The target is a phage tail protein from Lacrimispora.

Target sequence: STAWYNAPSPLISQCPGFTHAVYKKEKKEEFFMDPYIGQIQLFPYNFEPRGWILCDGRSLQVMQNQALYSLIGTTFGGNGTTTFNIPDLRNANPLAMTNQMKYYIAAQGLYPQRS

Starting minibinder: DEEGGVKMTEAMLERNVRIVTESMKEAVKKAREKGKSEEYIEFIREFFKRRIDMVYYHFYVLN

Computed backbone of the complex, before any changes:
Amino acid sequence: STAWYNAPSPLISQCPGFTHAVYKKEKKEEFFMDPYIGQIQLFPYNFEPRGWILCDGRSLQVMQNQALYSLIGTTFGGNGTTTFNIPDLRNANPLAMTNQMKYYIAAQGLYPQRS
Amino acid sequence: DEEGGVKMTEAMLERNVRIVTESMKEAVKKAREKGKSEEYIEFIREFFKRRIDMVYYHFYVLN
Repeated sequence: STAWYNAPSPLISQCPGFTHAVYKKEKKEEFFMDPYIGQIQLFPYNFEPRGWILCDGRSLQVMQNQALYSLIGTTFGGNGTTTFNIPDLRNANPLAMTNQMKYYIAAQGLYPQRS
Repeated sequence: DEEGGVKMTEAMLERNVRIVTESMKEAVKKAREKGKSEEYIEFIREFFKRRIDMVYYHFYVLN
């Protein structure tokens, strides 16, 4: 949408002569690394973006989500053998945001390292 | 491997940016009604600006 070329955005408004190609390159290089597995983020989506699962409290299969399981275990439920749960954050609204923004947990990404 | 993944259309991008923008405005309004500091308001703005950046990243880079 052309509206964002004229809207005050900290990164967009500071990039005179901005184009979609310049925006894409700068954003890729400056701000976006793969998420850490288990990271929770707030997004406005009505679908699950690649590698993210809506935090709706569902049970996941351990065999299909081994990395996430190794990090959160059965903290939010599940039998710990074949299943484990993700958190249910559907009613969490820490900044008085609209109900259209939702929390998602990263099921794919970088595995956190210990020092 | 992206089997069955949903691709964000331009219409979805516009919707998602609008939702984040509207959410920021609502959060700022409520914060001002509660008498929060300008530092708190700036935190809200920076938080939502990062969300907008991520929506654009998902559209232009991961899509």

Every structure and every verdict on binding here comes from computation, not experiment.

What do R51F and I52M do to the starting binder?

Predicted binding is far weaker, with no reliable pose. In the binder's second helix, Arg51 hydrogen-bonds to target Gln41 and the Leu42 backbone, which a phenylalanine side chain cannot do. That loss is the likelier cause, since Ile52 only grazes target Tyr23.

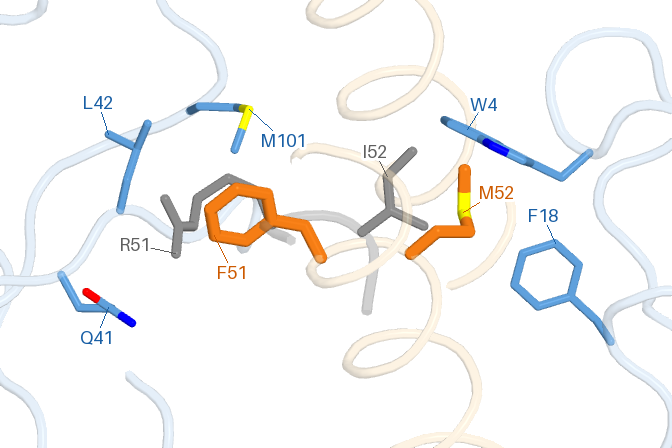
R51F and I52M near target Gln41 and Leu42, with old side chains gray, new ones orange and target residues blue. These views use one predicted model apiece and draw its polar contacts as dashes; the discussion ignores those that don't recur across predictions.

How does a mutant with F47Y, M54Q and V61Y fare?

Predicted affinity is about the same. Tyr47 gains a hydrogen bond to the target's Leu42 backbone but leaves Leu95, Gln54 bonds to target Gln41, and Tyr61 stays against target Lys28. Losses elsewhere, including binder Arg15's bond to target Pro44, may offset the gains.

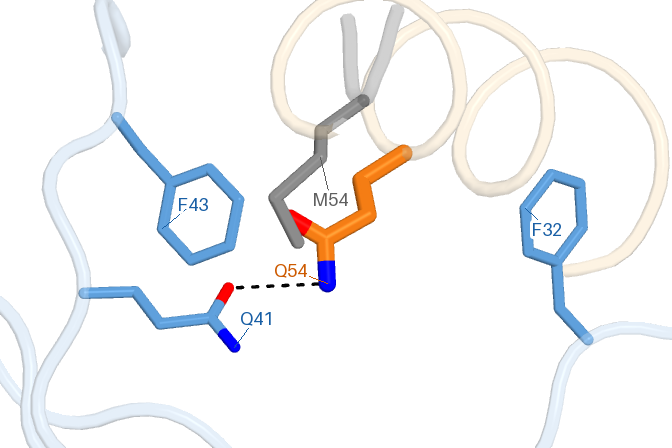
M54Q with target Phe32, Gln41 and Phe43.

What about E10R and E14Q in the first helix?

The mutant finishes roughly level in the prediction. Neither position steadily touches the target before or after, which probably explains why changing their charge matters little.

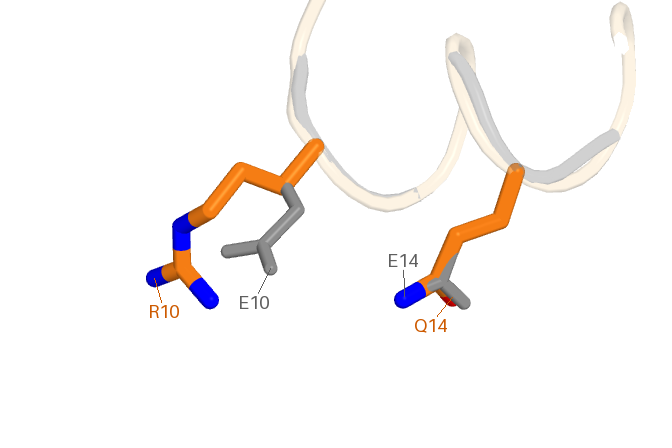
E10R and E14Q, with the old binder laid onto the new pose and no target residue nearby.

What happens with F43M, F48A and K49E?

Predicted binding hardly changes. Binder position 43 has no steady contact either way. Ala48 gives up target Leu95 and Met101, and Glu49 gives up target Pro10, so these contacts seem dispensable in this pose.

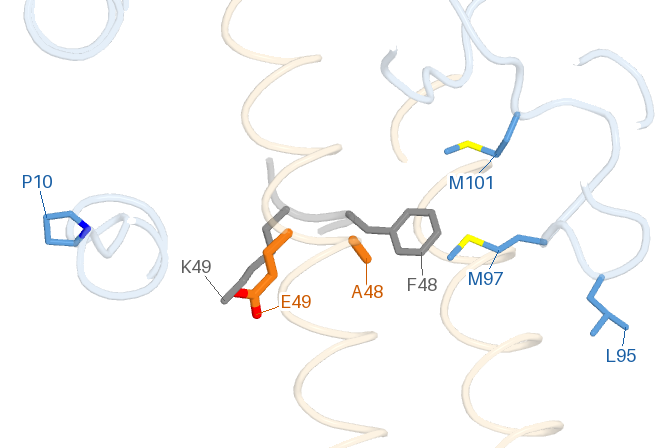
K49E and F48A with target Pro10, Leu95 and Met101.

Where do E26V, F47L and Y57F leave the design?

It comes out behind in the prediction, its placement uncertain, so the start remains the incumbent. Binder Phe47 rests against target Leu42 and Leu95, Tyr57 meets target Phe32, and Glu26 is peripheral. Leucine may fill the hydrophobic patch less well, but no replacement is isolated.

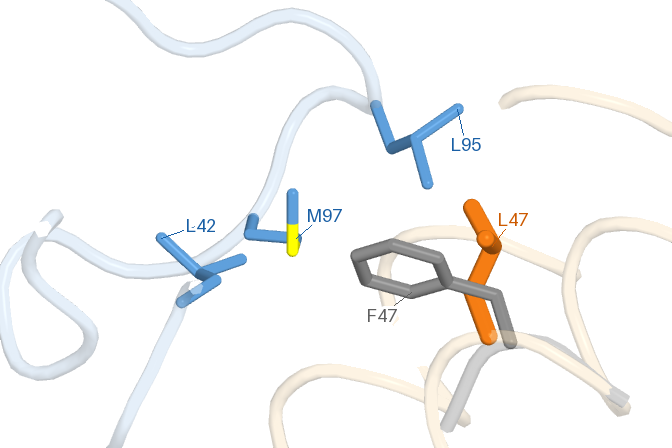
F47L laid onto the earlier pose, with target Leu42, Leu95 and Met97.

What comes of pairing S23N with R51S?

Predicted affinity is higher, and this mutant becomes the incumbent. Asn23 keeps target Met101, reaches Met97 and hydrogen-bonds to the Asn99 backbone. Ser51 retains arginine's bonds to target Gln41 and Leu42 with much less bulk. The pose shifts, bringing binder Phe47 against target Gln41. Either replacement, or both, could be responsible.

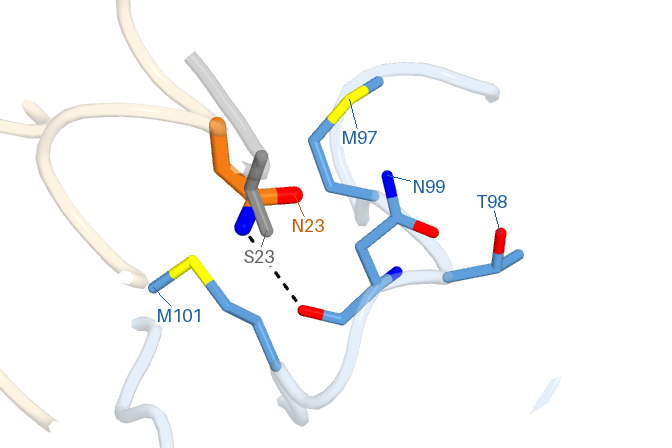
S23N with target Met97, Asn99 and Met101.

How does S51N alone compare?

It is predicted to impair binding severely, leaving no dependable pose. Serine's small hydroxyl bonds to target Gln41 and the Leu42 backbone. Asparagine is polar too, but its amide may have the wrong geometry. Size alone is an unlikely explanation, since flexible arginine makes these bonds in the starting pose.

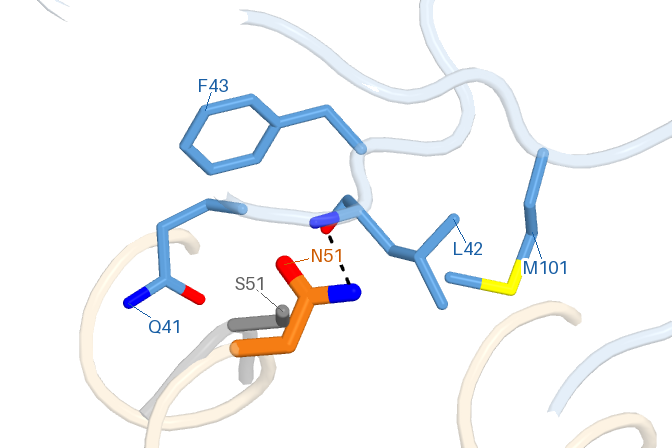
S51N with target Gln41, Leu42 and Phe43.

What is the effect of E10R, Y40E and D53S?

Predicted affinity is much lower, and the binder cannot be placed with confidence. In the incumbent, Asp53 touches target Met33, Tyr40 brushes target Leu95, and Glu10 has no steady partner. These modest contacts do not explain so large a drop.

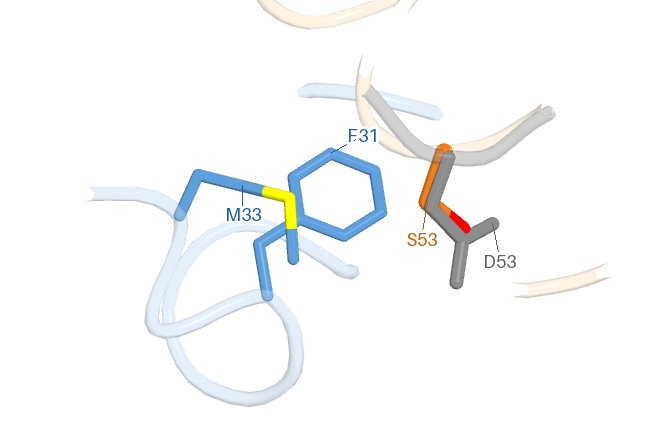
D53S laid onto the earlier pose, with target Phe31 and Met33.

What does F47Y do by itself?

Predicted binding is essentially unchanged, so the binder keeps Phe47. Tyrosine stays against target Gln41 and Leu42 and trades Tyr103 for Leu95. It bonds to the target's Ile40 backbone while the backbone bond to Gln41 disappears, plausibly an even exchange.

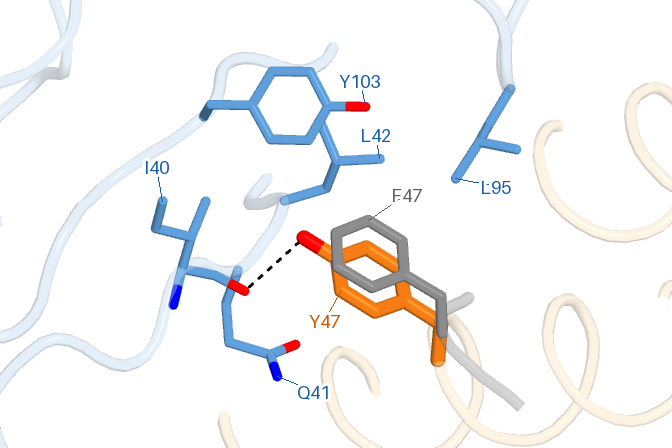
F47Y with target Ile40, Gln41, Leu42 and Leu95.

And F47A together with F48W?

This mutant falls far behind in the prediction, without a trustworthy pose. Alanine removes the ring lying against target Gln41, Leu42 and Tyr103, while tryptophan enlarges the one beside Leu42, Met97 and Met101. A cavity, crowding or both could be to blame.

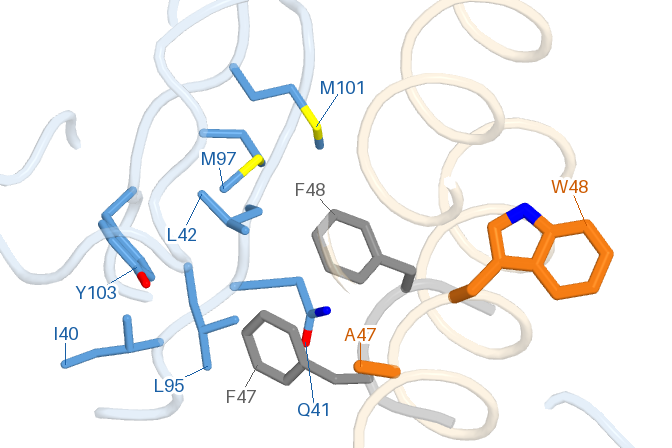
F47A and F48W laid onto the earlier pose, with target Leu42, Met97, Met101 and Tyr103.

How do T21I, D53E and M54Q play out?

Predicted binding is stronger, and all three are carried forward. In a shifted pose, Ile21 reaches target Leu11, a hydrophobic contact threonine lacks, and Glu53 stays on target Met33. Gln54 keeps methionine's contacts with target Phe43 and Trp52, while its amide bonds to the Met33 backbone. The credit cannot be divided, and M54Q also appears in an earlier neutral mutant.

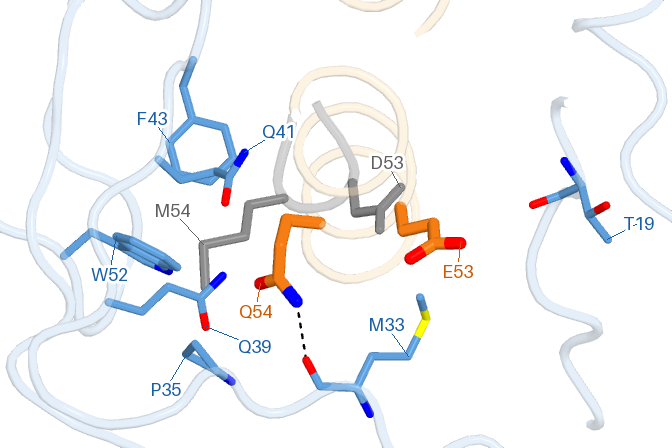
M54Q and D53E with target Met33, Phe43 and Trp52.

What follows from K30Q and H58M?

Predicted affinity is far lower, and the pose becomes uncertain. Lys30 has no steady contact, whereas His58 sits among target Phe43, Tyr45 and Pro49 and hydrogen-bonds to Tyr45. Methionine lacks both the ring and its polar nitrogens, making H58M the likelier cause.

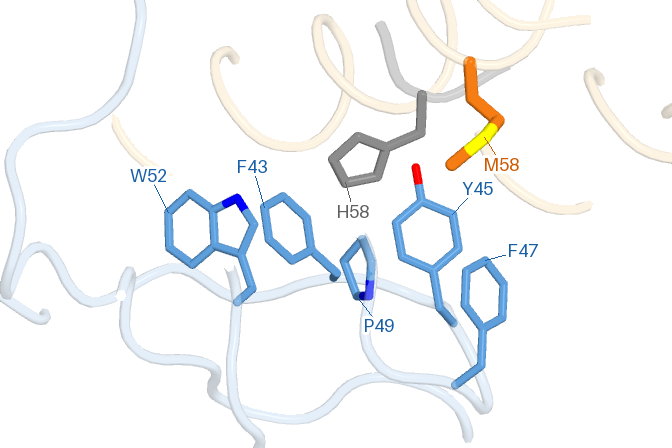
H58M with target Phe43, Tyr45 and Pro49.

How does the design respond to N23R, M24F and L62Y?

It comes out well behind in the prediction. Arg23 adds target Met97 to its Met101 contact, Phe24 meets target Cys15 and Phe18, and Tyr62 leans on target Arg50. However, the pose shifts, and binder Asn16 and Val55 both lose target Tyr45. The bulkier side chains may gain their contacts at the expense of the overall fit.

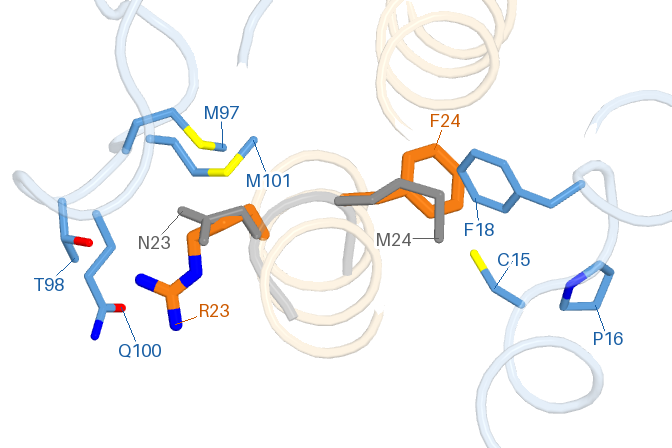
N23R and M24F with target Cys15, Phe18, Met97 and Met101.

What if N23S is combined with S51K?

The pair is predicted to impair binding greatly, and no reliable pose emerges. Position 23, beside target Met101, merely returns to its starting serine, so suspicion falls on Lys51. Its charged tip may be unable to reproduce the bonds that serine and arginine make with target Gln41 and Leu42.

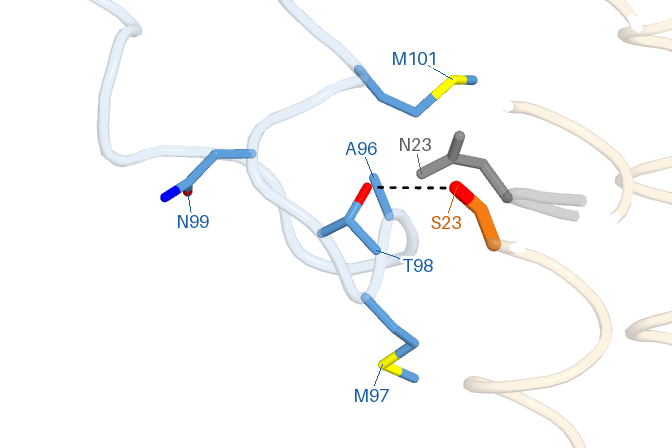
N23S with target Met97, Thr98, Asn99 and Met101.

Where does the single replacement N16A lead?

It comes out ahead in the prediction and gives the new incumbent. Ala16 keeps target Pro44 but releases Tyr45. As the pose shifts, binder Val6 and Met8 meet target Phe47, and binder Arg15 bonds to the target's Pro44 backbone. A small, helix-favoring side chain may let this end settle more comfortably.

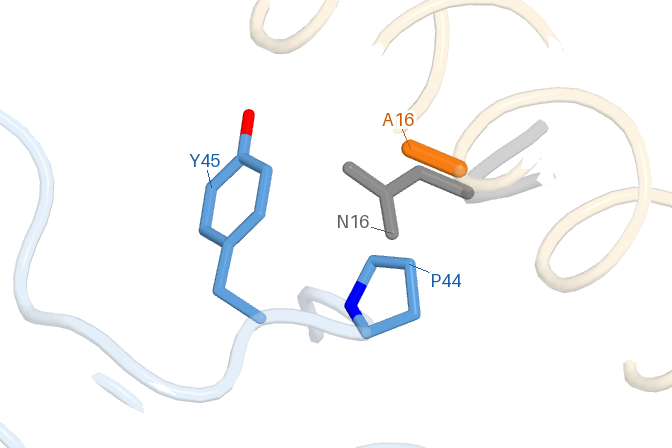
N16A with target Pro44 and Tyr45.

What does F47Y do alongside L62E?

Together they are predicted to improve binding, and both are kept. Tyr47 adds hydrogen bonds to the target's Ile40 and Leu42 backbones while preserving the ring contacts and the backbone bond to Gln41. Glu62, like leucine, lies against target Arg50, where its negative charge may help, though no salt bridge appears. The pose shifts too. Since F47Y alone is neutral in an earlier incumbent, the gain may depend on Glu62 or the intervening replacements.

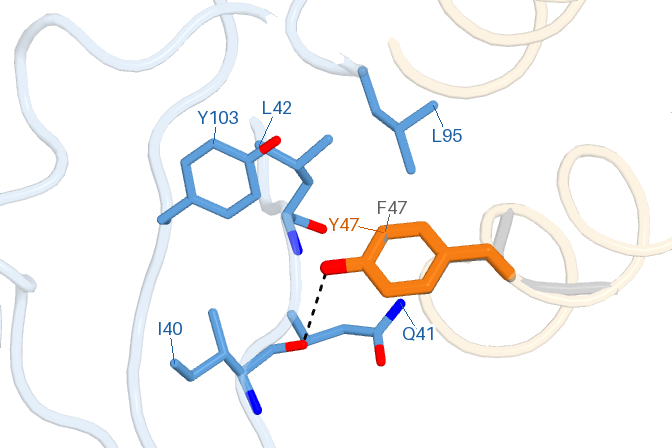
F47Y, with the old binder laid onto the new pose, near target Ile40, Gln41 and Leu42.

Which design is best overall?

This last mutant is, carrying N16A, T21I, S23N, F47Y, R51S, D53E, M54Q and L62E. Its predicted binding is far stronger than the start's, and its interface is modelled with confidence.

Final sequence: DEEGGVKMTEAMLERAVRIVIENMKEAVKKAREKGKSEEYIEFIREYFKRSIEQVYYHFYVEN

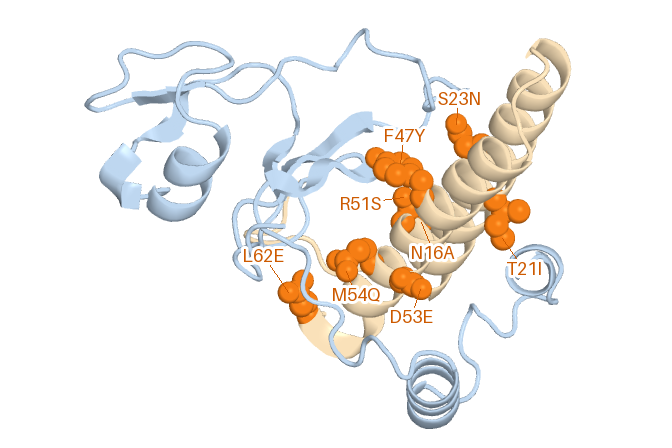
The final complex, with the target pale blue, the binder pale orange and side chains that differ from the start as orange spheres.

What does this target want from a binder?

The predictions favor a second helix that hydrogen-bonds along the target's Ile40–Leu42 strand. That means serine at binder position 51 and an aromatic ring at 47, where tyrosine can both bond and cover target Leu42 and Leu95. Binder Gln54 and His58 similarly combine hydrogen bonds with contact against the target's aromatic patch of Phe43, Tyr45 and Trp52.

On the first helix, they favor a small alanine at 16 beside target Pro44. With less certainty, because they arrive in combinations, they also favor hydrophobic Ile21, polar Asn23 against the target's Met97–Met101 loop and, on the second helix, Glu62 near target Arg50.

They disfavor asparagine at binder position 51 and, judging from combined replacements, phenylalanine or lysine there, losing the ring at 47 or 58, and adding bulk at 23, 24 and 62 at once.